Q: A leucine on a strand of the target, with acidic residues close by, lies in the middle of this site. The target is the plasmid maintenance system killer protein from Actinomycetes: MRILFEDDELQRVAEDASYIPKRWGSDIIKAYRKKIQILKGAVDERDLRAMRSLHLEQLKGDRAGTSSIRLNKQFRLILKFATNSDGRVVIVIEMVDYH

The starting minibinder is: MRSYFEAATDVAFALYEFYSDRRARRLLRRYVRAIARAGSGEEIERFLRANEREAREVLEEARRQ

Folding the sequences together gives this model.
């Protein structure tokens, strides 16, 4: 899927492998970059659902219309799926702490 | 016919091609936020109409450079 980012720093981390953000530890950044490559290689959210380790979930309430995938034990990535003229698109919204 | 979500997403990718341009980058953030947060096609339609002139001007200027 093509990817859009709502967060400038998450975009920079995804697009510049040499960038070392101060905001997050190296373990979460490594996990995030791996998941971004998975999103790029997927045709749509069905491919993501087939990967049980992602724990793809549709969110409710204040986050209705979005989904999440697991990055590690502590963090999830908030996503929205959309369509453009080229096909299915994923929007990377934010990284959140998930107790 | 394209949906309003599809139209907004197409504009976002057009702006993304000019990410080095500060105005295109700022407008891209507004578009992506609108696409991510809109709960209905009506909300995104209103966003598109309100931002149509700015998007056209920014893209035209970026393409000339």
């Amino acid at each position: 899927m093509r990817i859009l980012f709502e967060d400038d720093e998450l975009q920079r981390v995804a697009e510049d492998a040499s960038y070392i953000p101060k905001r997050w530890g190296s373990d979460i950044i490594k996990a995030y970059r791996k998941k971004i490559q998975i999103l790029k290689g997927a045709v749509d959210e069905r491919d993501l659902r087939a990967m049980r380790s992602l724990h793809l979930e549709q969110l409710k309430g204040d986050r209705a219309g979005t989904s999440s995938i697991r990055l590690n034990k502590q963090f999830r990535l908030i996503l929205k799926f959309a369509t453009n003229s080229d096909g299915r698109v994923v929007i990377v919204i934010e990284m959140v702490d998930y107790h | 016919m394209r949906s309003y979500f599809e139209a907004a997403t197409d504009v976002a990718f057009a702006l993304y091609e000019f990410y080095s341009d500060r105005r295109a980058r700022r407008l891209l953030r507004r578009y992506v936020r609108a696409i991510a947060r809109a709960g209905s096609g009506e909300e995104i339609e209103r966003f598109l109409r309100a931002n149509e002139r700015e998007a056209r001007e920014v893209l035209e200027e970026a393409r000339r450079q």

How do they meet?

A: That leucine is target Leu4, covered by Ala12 and Phe13 from the binder's first helix and Val32 from its second. Polar contacts surround them. All structures and effects on binding here are computed, not measured.

Q: Each mutation goes into the running best, initially this binder. True or false: the p.Tyr16Arg mutant binds about equally well?

A: True, as predicted, so the running best stays. Tyrosine hydrogen-bonds to target Gln11 and Glu15. Arginine instead bonds to the backbone of target Ile3 but sits near the like-charged target Arg2, so gains and losses may cancel.

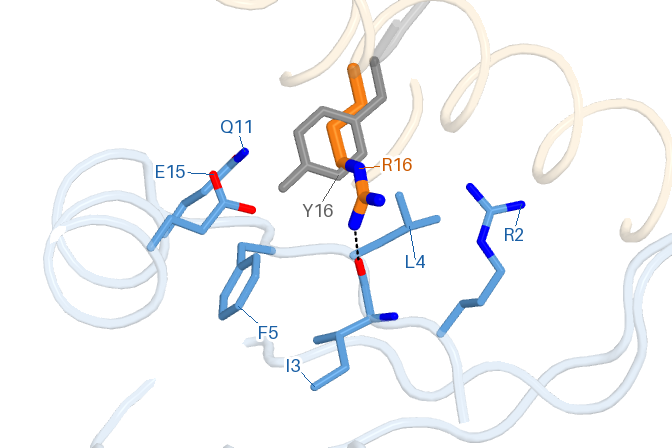
Binder p.Tyr16Arg, with the old side chain gray, the new one orange, and target residues including Arg2, Ile3, Gln11 and Glu15 blue. Dashes in these pictures mark polar contacts in a single prediction; some don't hold up in repeat predictions, and the text doesn't count them.

Q: Would you expect p.Ala36Asp to loosen the binder's hold?

A: Yes, the predicted hold is far looser. This second-helix alanine rests against target Ile93, and the mutant has no reliable pose. Burying a larger, charged group there is probably costly.

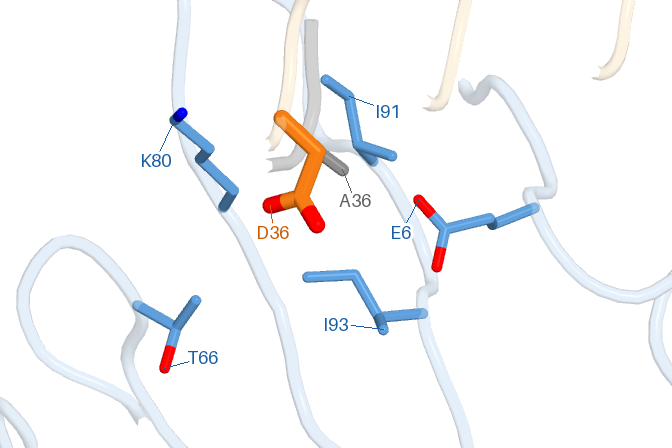
Binder p.Ala36Asp with target Lys80, Ile91 and Ile93.

Q: Does p.Phe5Trp favour binding or disfavour it?

A: Neither, the prediction suggests. Either ring on the first helix only grazes target Lys80 and Thr83, so the position seems peripheral.

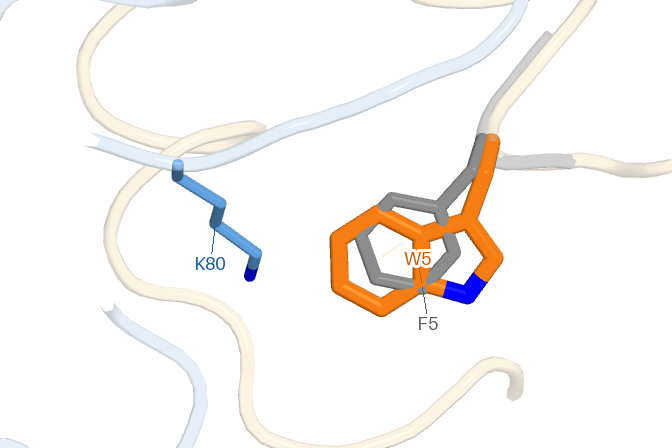
Binder p.Phe5Trp with target Lys80.

Q: Is p.Ala12Tyr harmful or helpful to the complex?

A: Very harmful, as modelled. Tyrosine still meets target Leu4, but binder Thr9, Phe13 and Tyr19 lose contacts with target Val89, Asn84 and Asp8, respectively. The bulky ring may wedge the first helix away.

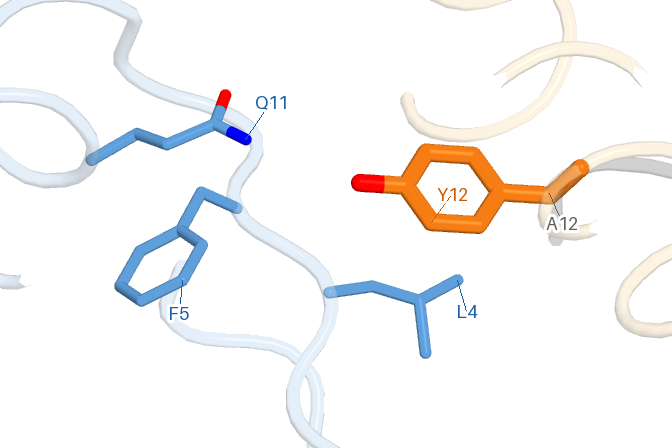
Binder p.Ala12Tyr with target Leu4, Phe5 and Gln11.

Q: By your best estimate, does p.Phe13Tyr strengthen, weaken or preserve binding?

A: It greatly weakens predicted binding. The ring keeps target Arg2, Leu4 and Val89, loses Asn84, and gains a hydrogen bond to the target's Ile3 backbone. These contacts don't readily explain so large a drop, though burying the hydroxyl may cost more than the bond repays.

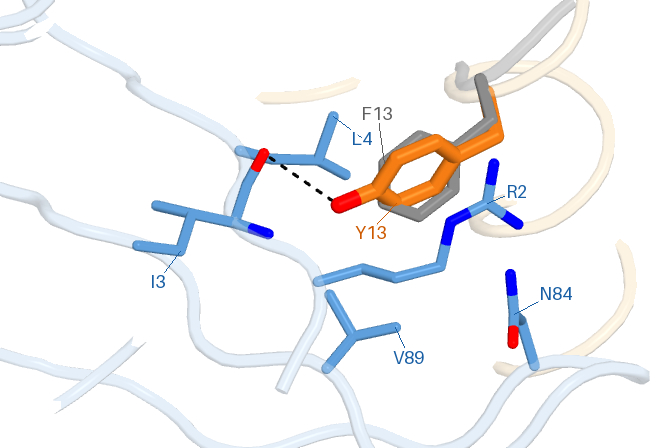
Binder p.Phe13Tyr with target Arg2, Ile3, Leu4, Asn84 and Val89.

Q: Does p.Ala36Met make the binder stickier?

A: No, far less sticky in the model, with no dependable placement. Since greasy methionine fails as aspartate does, space against target Ile93 is probably the limit.

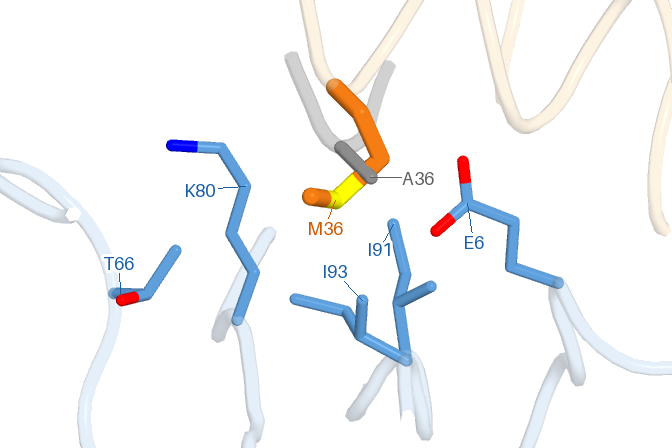
Binder p.Ala36Met with target Lys80, Ile91 and Ile93.

Q: True or false: p.Arg29Asn and the running best bind about equally?

A: False; the mutant is predicted to bind worse. From the second helix, arginine makes a salt bridge with target Asp8 and hydrogen bonds to target Gln11 and the Phe5 backbone. Short, neutral asparagine scarcely reaches Asp8.

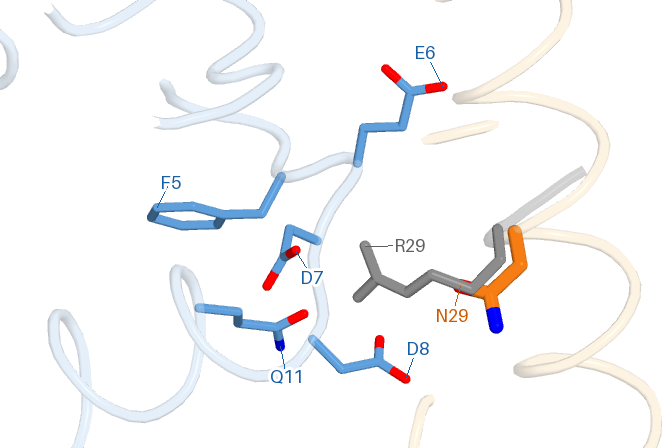
Binder p.Arg29Asn with target Phe5, Asp8 and Gln11.

Q: Would you expect p.Asp10Pro to loosen the hold?

A: Yes, the modelled hold loosens. Aspartate hydrogen-bonds to Ser85 in a target loop, whereas proline merely brushes neighbouring Asn84. Lacking a backbone amide hydrogen, proline may also disturb the first helix.

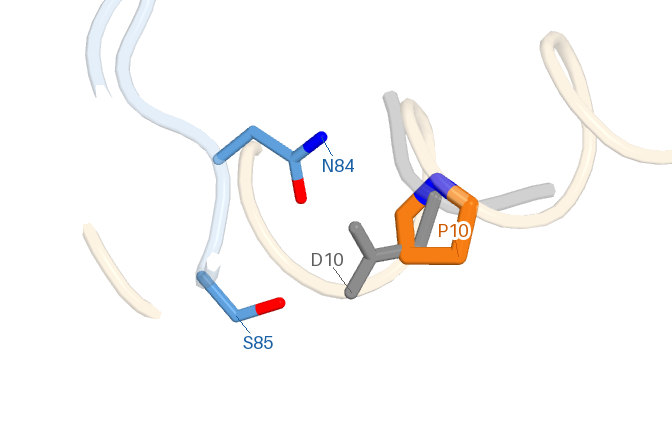
Binder p.Asp10Pro with target Asn84 and Ser85.

Q: Does p.Ala12Leu favour binding or disfavour it?

A: It strongly disfavours predicted binding, and no trustworthy pose emerges. Together with the tyrosine result, this suggests that only a small side chain fits against target Leu4 here.

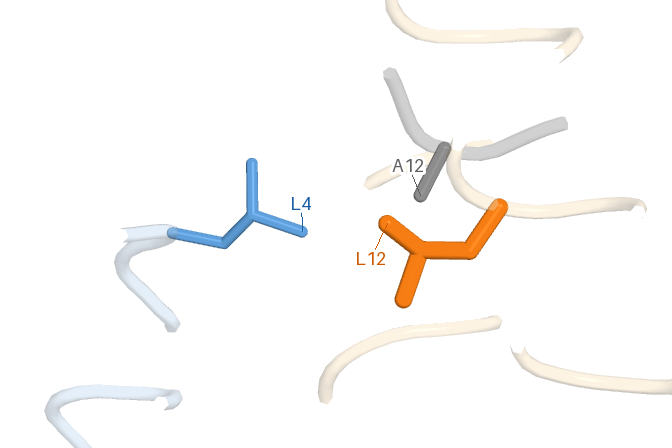
Binder p.Ala12Leu with target Leu4.

Q: Is p.Val32Asp harmful or helpful?

A: Severely harmful, by prediction. Valine nestles against target Leu4 and Glu6, while the mutant's placement is uncertain. Aspartate would put a negative charge beside both a hydrocarbon and another acid, probably a poor match.

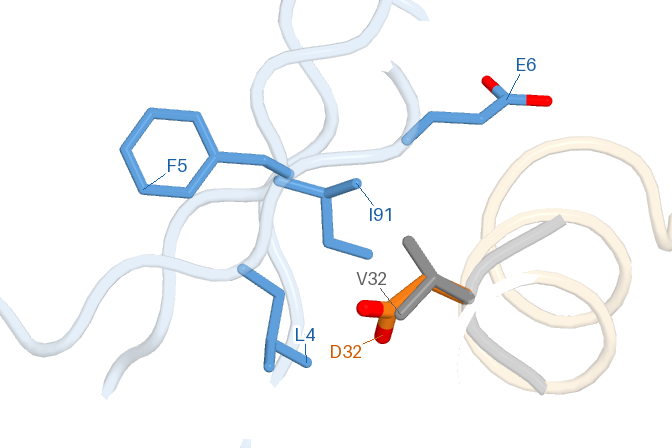
Binder p.Val32Asp, laid onto the earlier design's pose, with target Leu4, Phe5, Glu6 and Ile91.

Q: What is your estimate for p.Arg29Gln: stronger, weaker or preserved binding?

A: Weaker, by the computed estimate. Glutamine hydrogen-bonds to target Asp8 but loses the salt bridge and arginine's other bonds. Both charge and reach appear to matter.

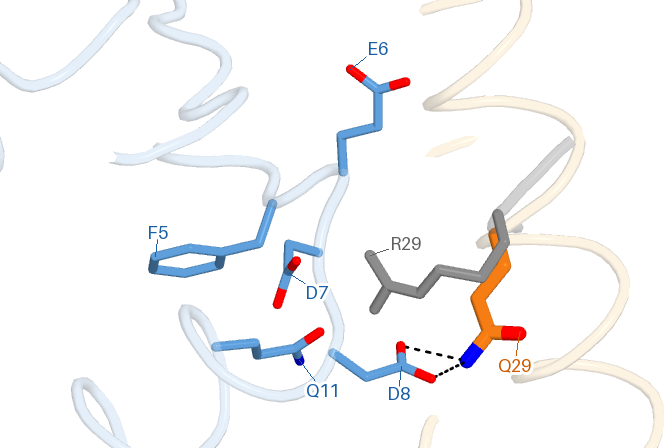
Binder p.Arg29Gln with target Phe5, Asp8 and Gln11.

Q: Does p.Ile35Tyr make the binder stickier?

A: No, it is predicted to be less sticky. This second-helix position keeps its backbone bond to target Lys80 and its contact with Ile91, adding packing against target Lys80 and Ala82. However, binder Thr9 loses target Asn84 and Val89, so the ring may displace the first helix.

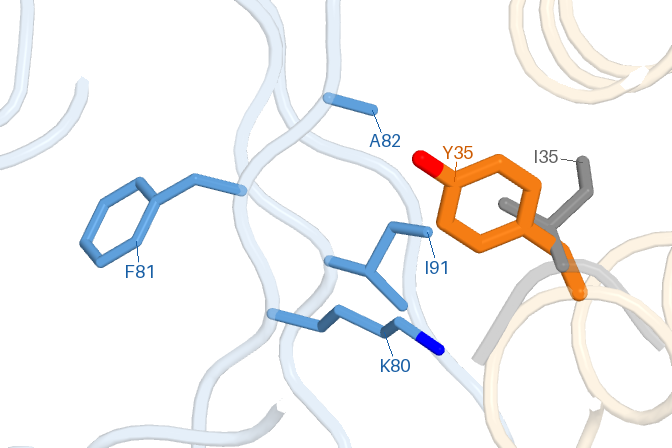
Binder p.Ile35Tyr with target Lys80, Ala82 and Ile91.

Q: True or false: p.Val32Tyr binds about as well as the running best?

A: False; computed binding is far worse, with no convincing pose. Tyrosine is probably too large for valine's niche beside target Leu4 and Glu6.

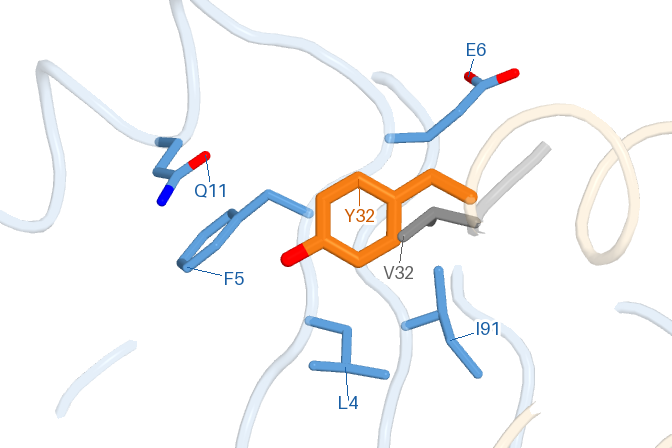
Binder p.Val32Tyr with target Leu4, Phe5 and Glu6.

Q: Would you expect p.Phe13Asn to loosen the hold?

A: Yes, greatly, in the prediction. Phenylalanine spans target Arg2, Leu4, Asn84 and Val89, and the mutant cannot be placed with confidence. A small amide presumably cannot replace that broad nonpolar surface.

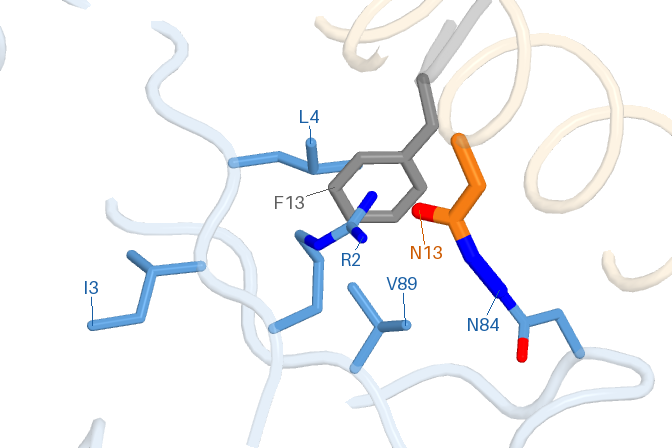
Binder p.Phe13Asn with target Arg2, Leu4, Asn84 and Val89.

Q: Does p.Tyr16Lys favour binding or disfavour it?

A: It strongly favours predicted binding, and this mutant becomes the running best. Lysine trades tyrosine's contacts for a salt bridge with target Glu15 and a hydrogen bond to the target's Ile3 backbone. Binder Arg29 also gains target Asp7. Arginine at position 16 reaches Ile3 too, but lacks the bridge and approaches target Arg2, so placement of the charge probably makes the difference.

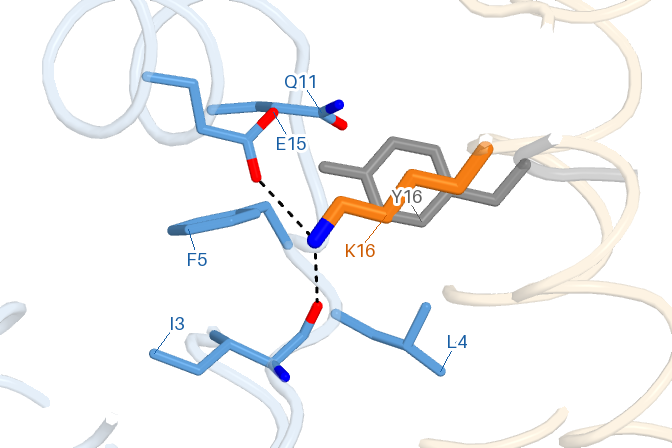
Binder p.Tyr16Lys with target Ile3, Gln11 and Glu15.

Q: With Lys16 carried forward, is p.Arg2Lys harmful or helpful?

A: Neither; it is roughly neutral as modelled, and is not kept. Arginine in this binder loop has no lasting target contact, and lysine only skims target Ser85.

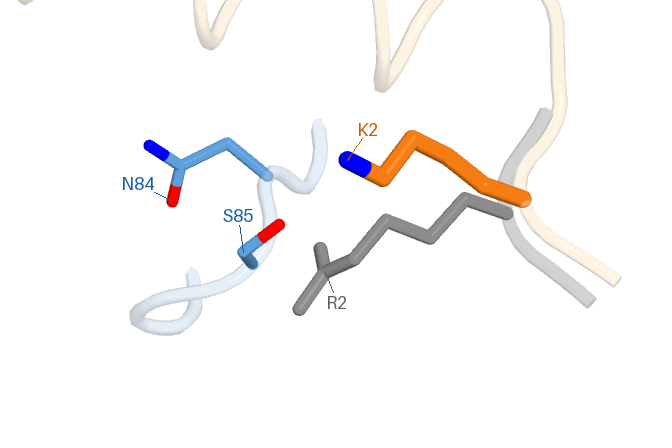
Binder p.Arg2Lys with target Asn84 and Ser85.

Q: Would you estimate that p.Val32Ile strengthens, weakens or preserves binding?

A: It weakens predicted binding. Isoleucine touches target Leu4, Phe5 and Glu6, as valine now does, but binder Ala12 loses target Leu4 and binder Lys16 loses its salt bridge. Even an extra methyl group may push the partners apart.

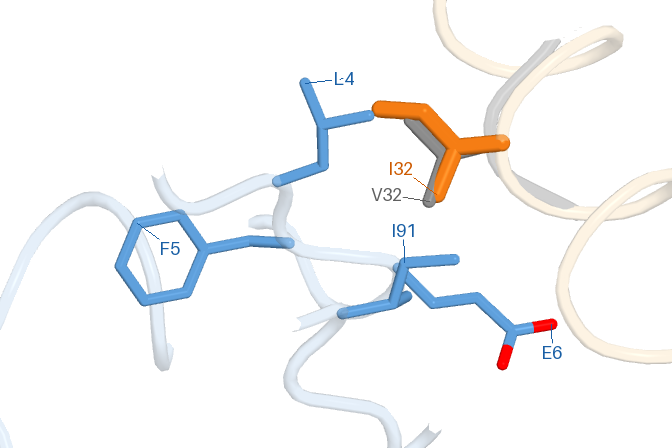
Binder p.Val32Ile with target Leu4, Phe5 and Glu6.

Q: Does p.Arg29Leu make the binder stickier?

A: No, far less sticky, as computed. Leucine still leans on target Asp8, but the salt bridge and the hydrogen bonds to target Phe5, Asp7 and Gln11 disappear. Packing alone seems insufficient at this acidic patch.

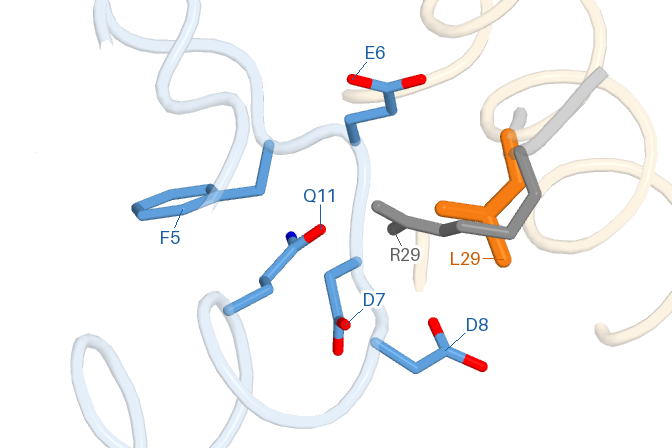
Binder p.Arg29Leu with target Phe5, Asp7, Asp8 and Gln11.

Q: True or false: p.Thr9Ile and the running best bind about equally?

A: False; the mutant is predicted to bind better and becomes the running best. Both residues lie against target Asn84 and Val89 from the first helix, and some nearby contacts are lost, so contacts alone don't explain the gain. A more hydrophobic side chain may suit Val89 better.

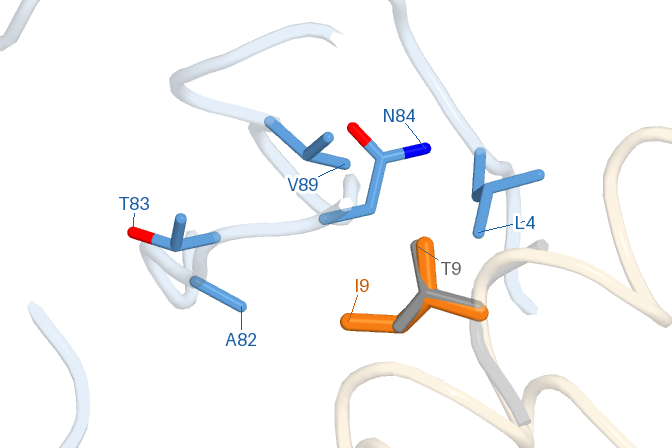
Binder p.Thr9Ile with target Leu4, Asn84 and Val89.

Q: Which design is best overall?

A: The one carrying p.Tyr16Lys and p.Thr9Ile, which has a confidently modelled interface and far better predicted binding than the start: MRSYFEAAIDVAFALKEFYSDRRARRLLRRYVRAIARAGSGEEIERFLRANEREAREVLEEARRQ

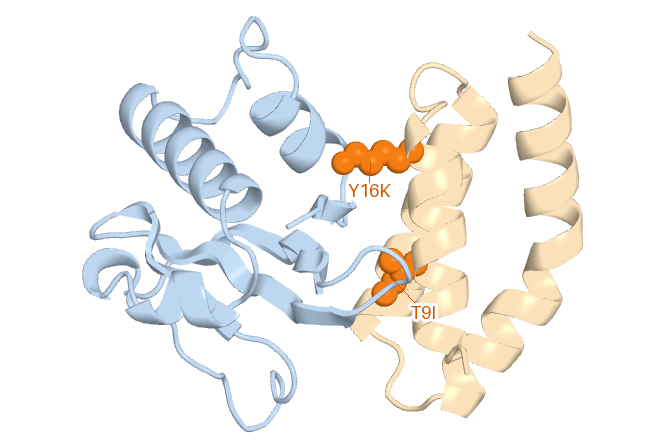
The final complex, with the target pale blue, the binder pale orange and side chains that differ from the start as orange spheres.

Q: What does this target want from a binder?

A: The predictions favour a closely fitted nonpolar centre. On the binder, that means small Ala12 and Ala36 against target Leu4 and Ile93, respectively, Phe13 and compact Val32 around target Leu4, Ile9 against target Val89, and Ile35 against target Ile91.

Around that centre, they favour well-placed polar groups: binder Lys16 pairing with target Glu15, binder Arg29 bonding to target Asp8 and its neighbours, and binder Asp10 reaching target Ser85.

They argue against extra bulk at binder positions 12, 32, 35 and 36, acids at 32 and 36, polar groups at 13, proline at 10, and neutral replacements for Arg29.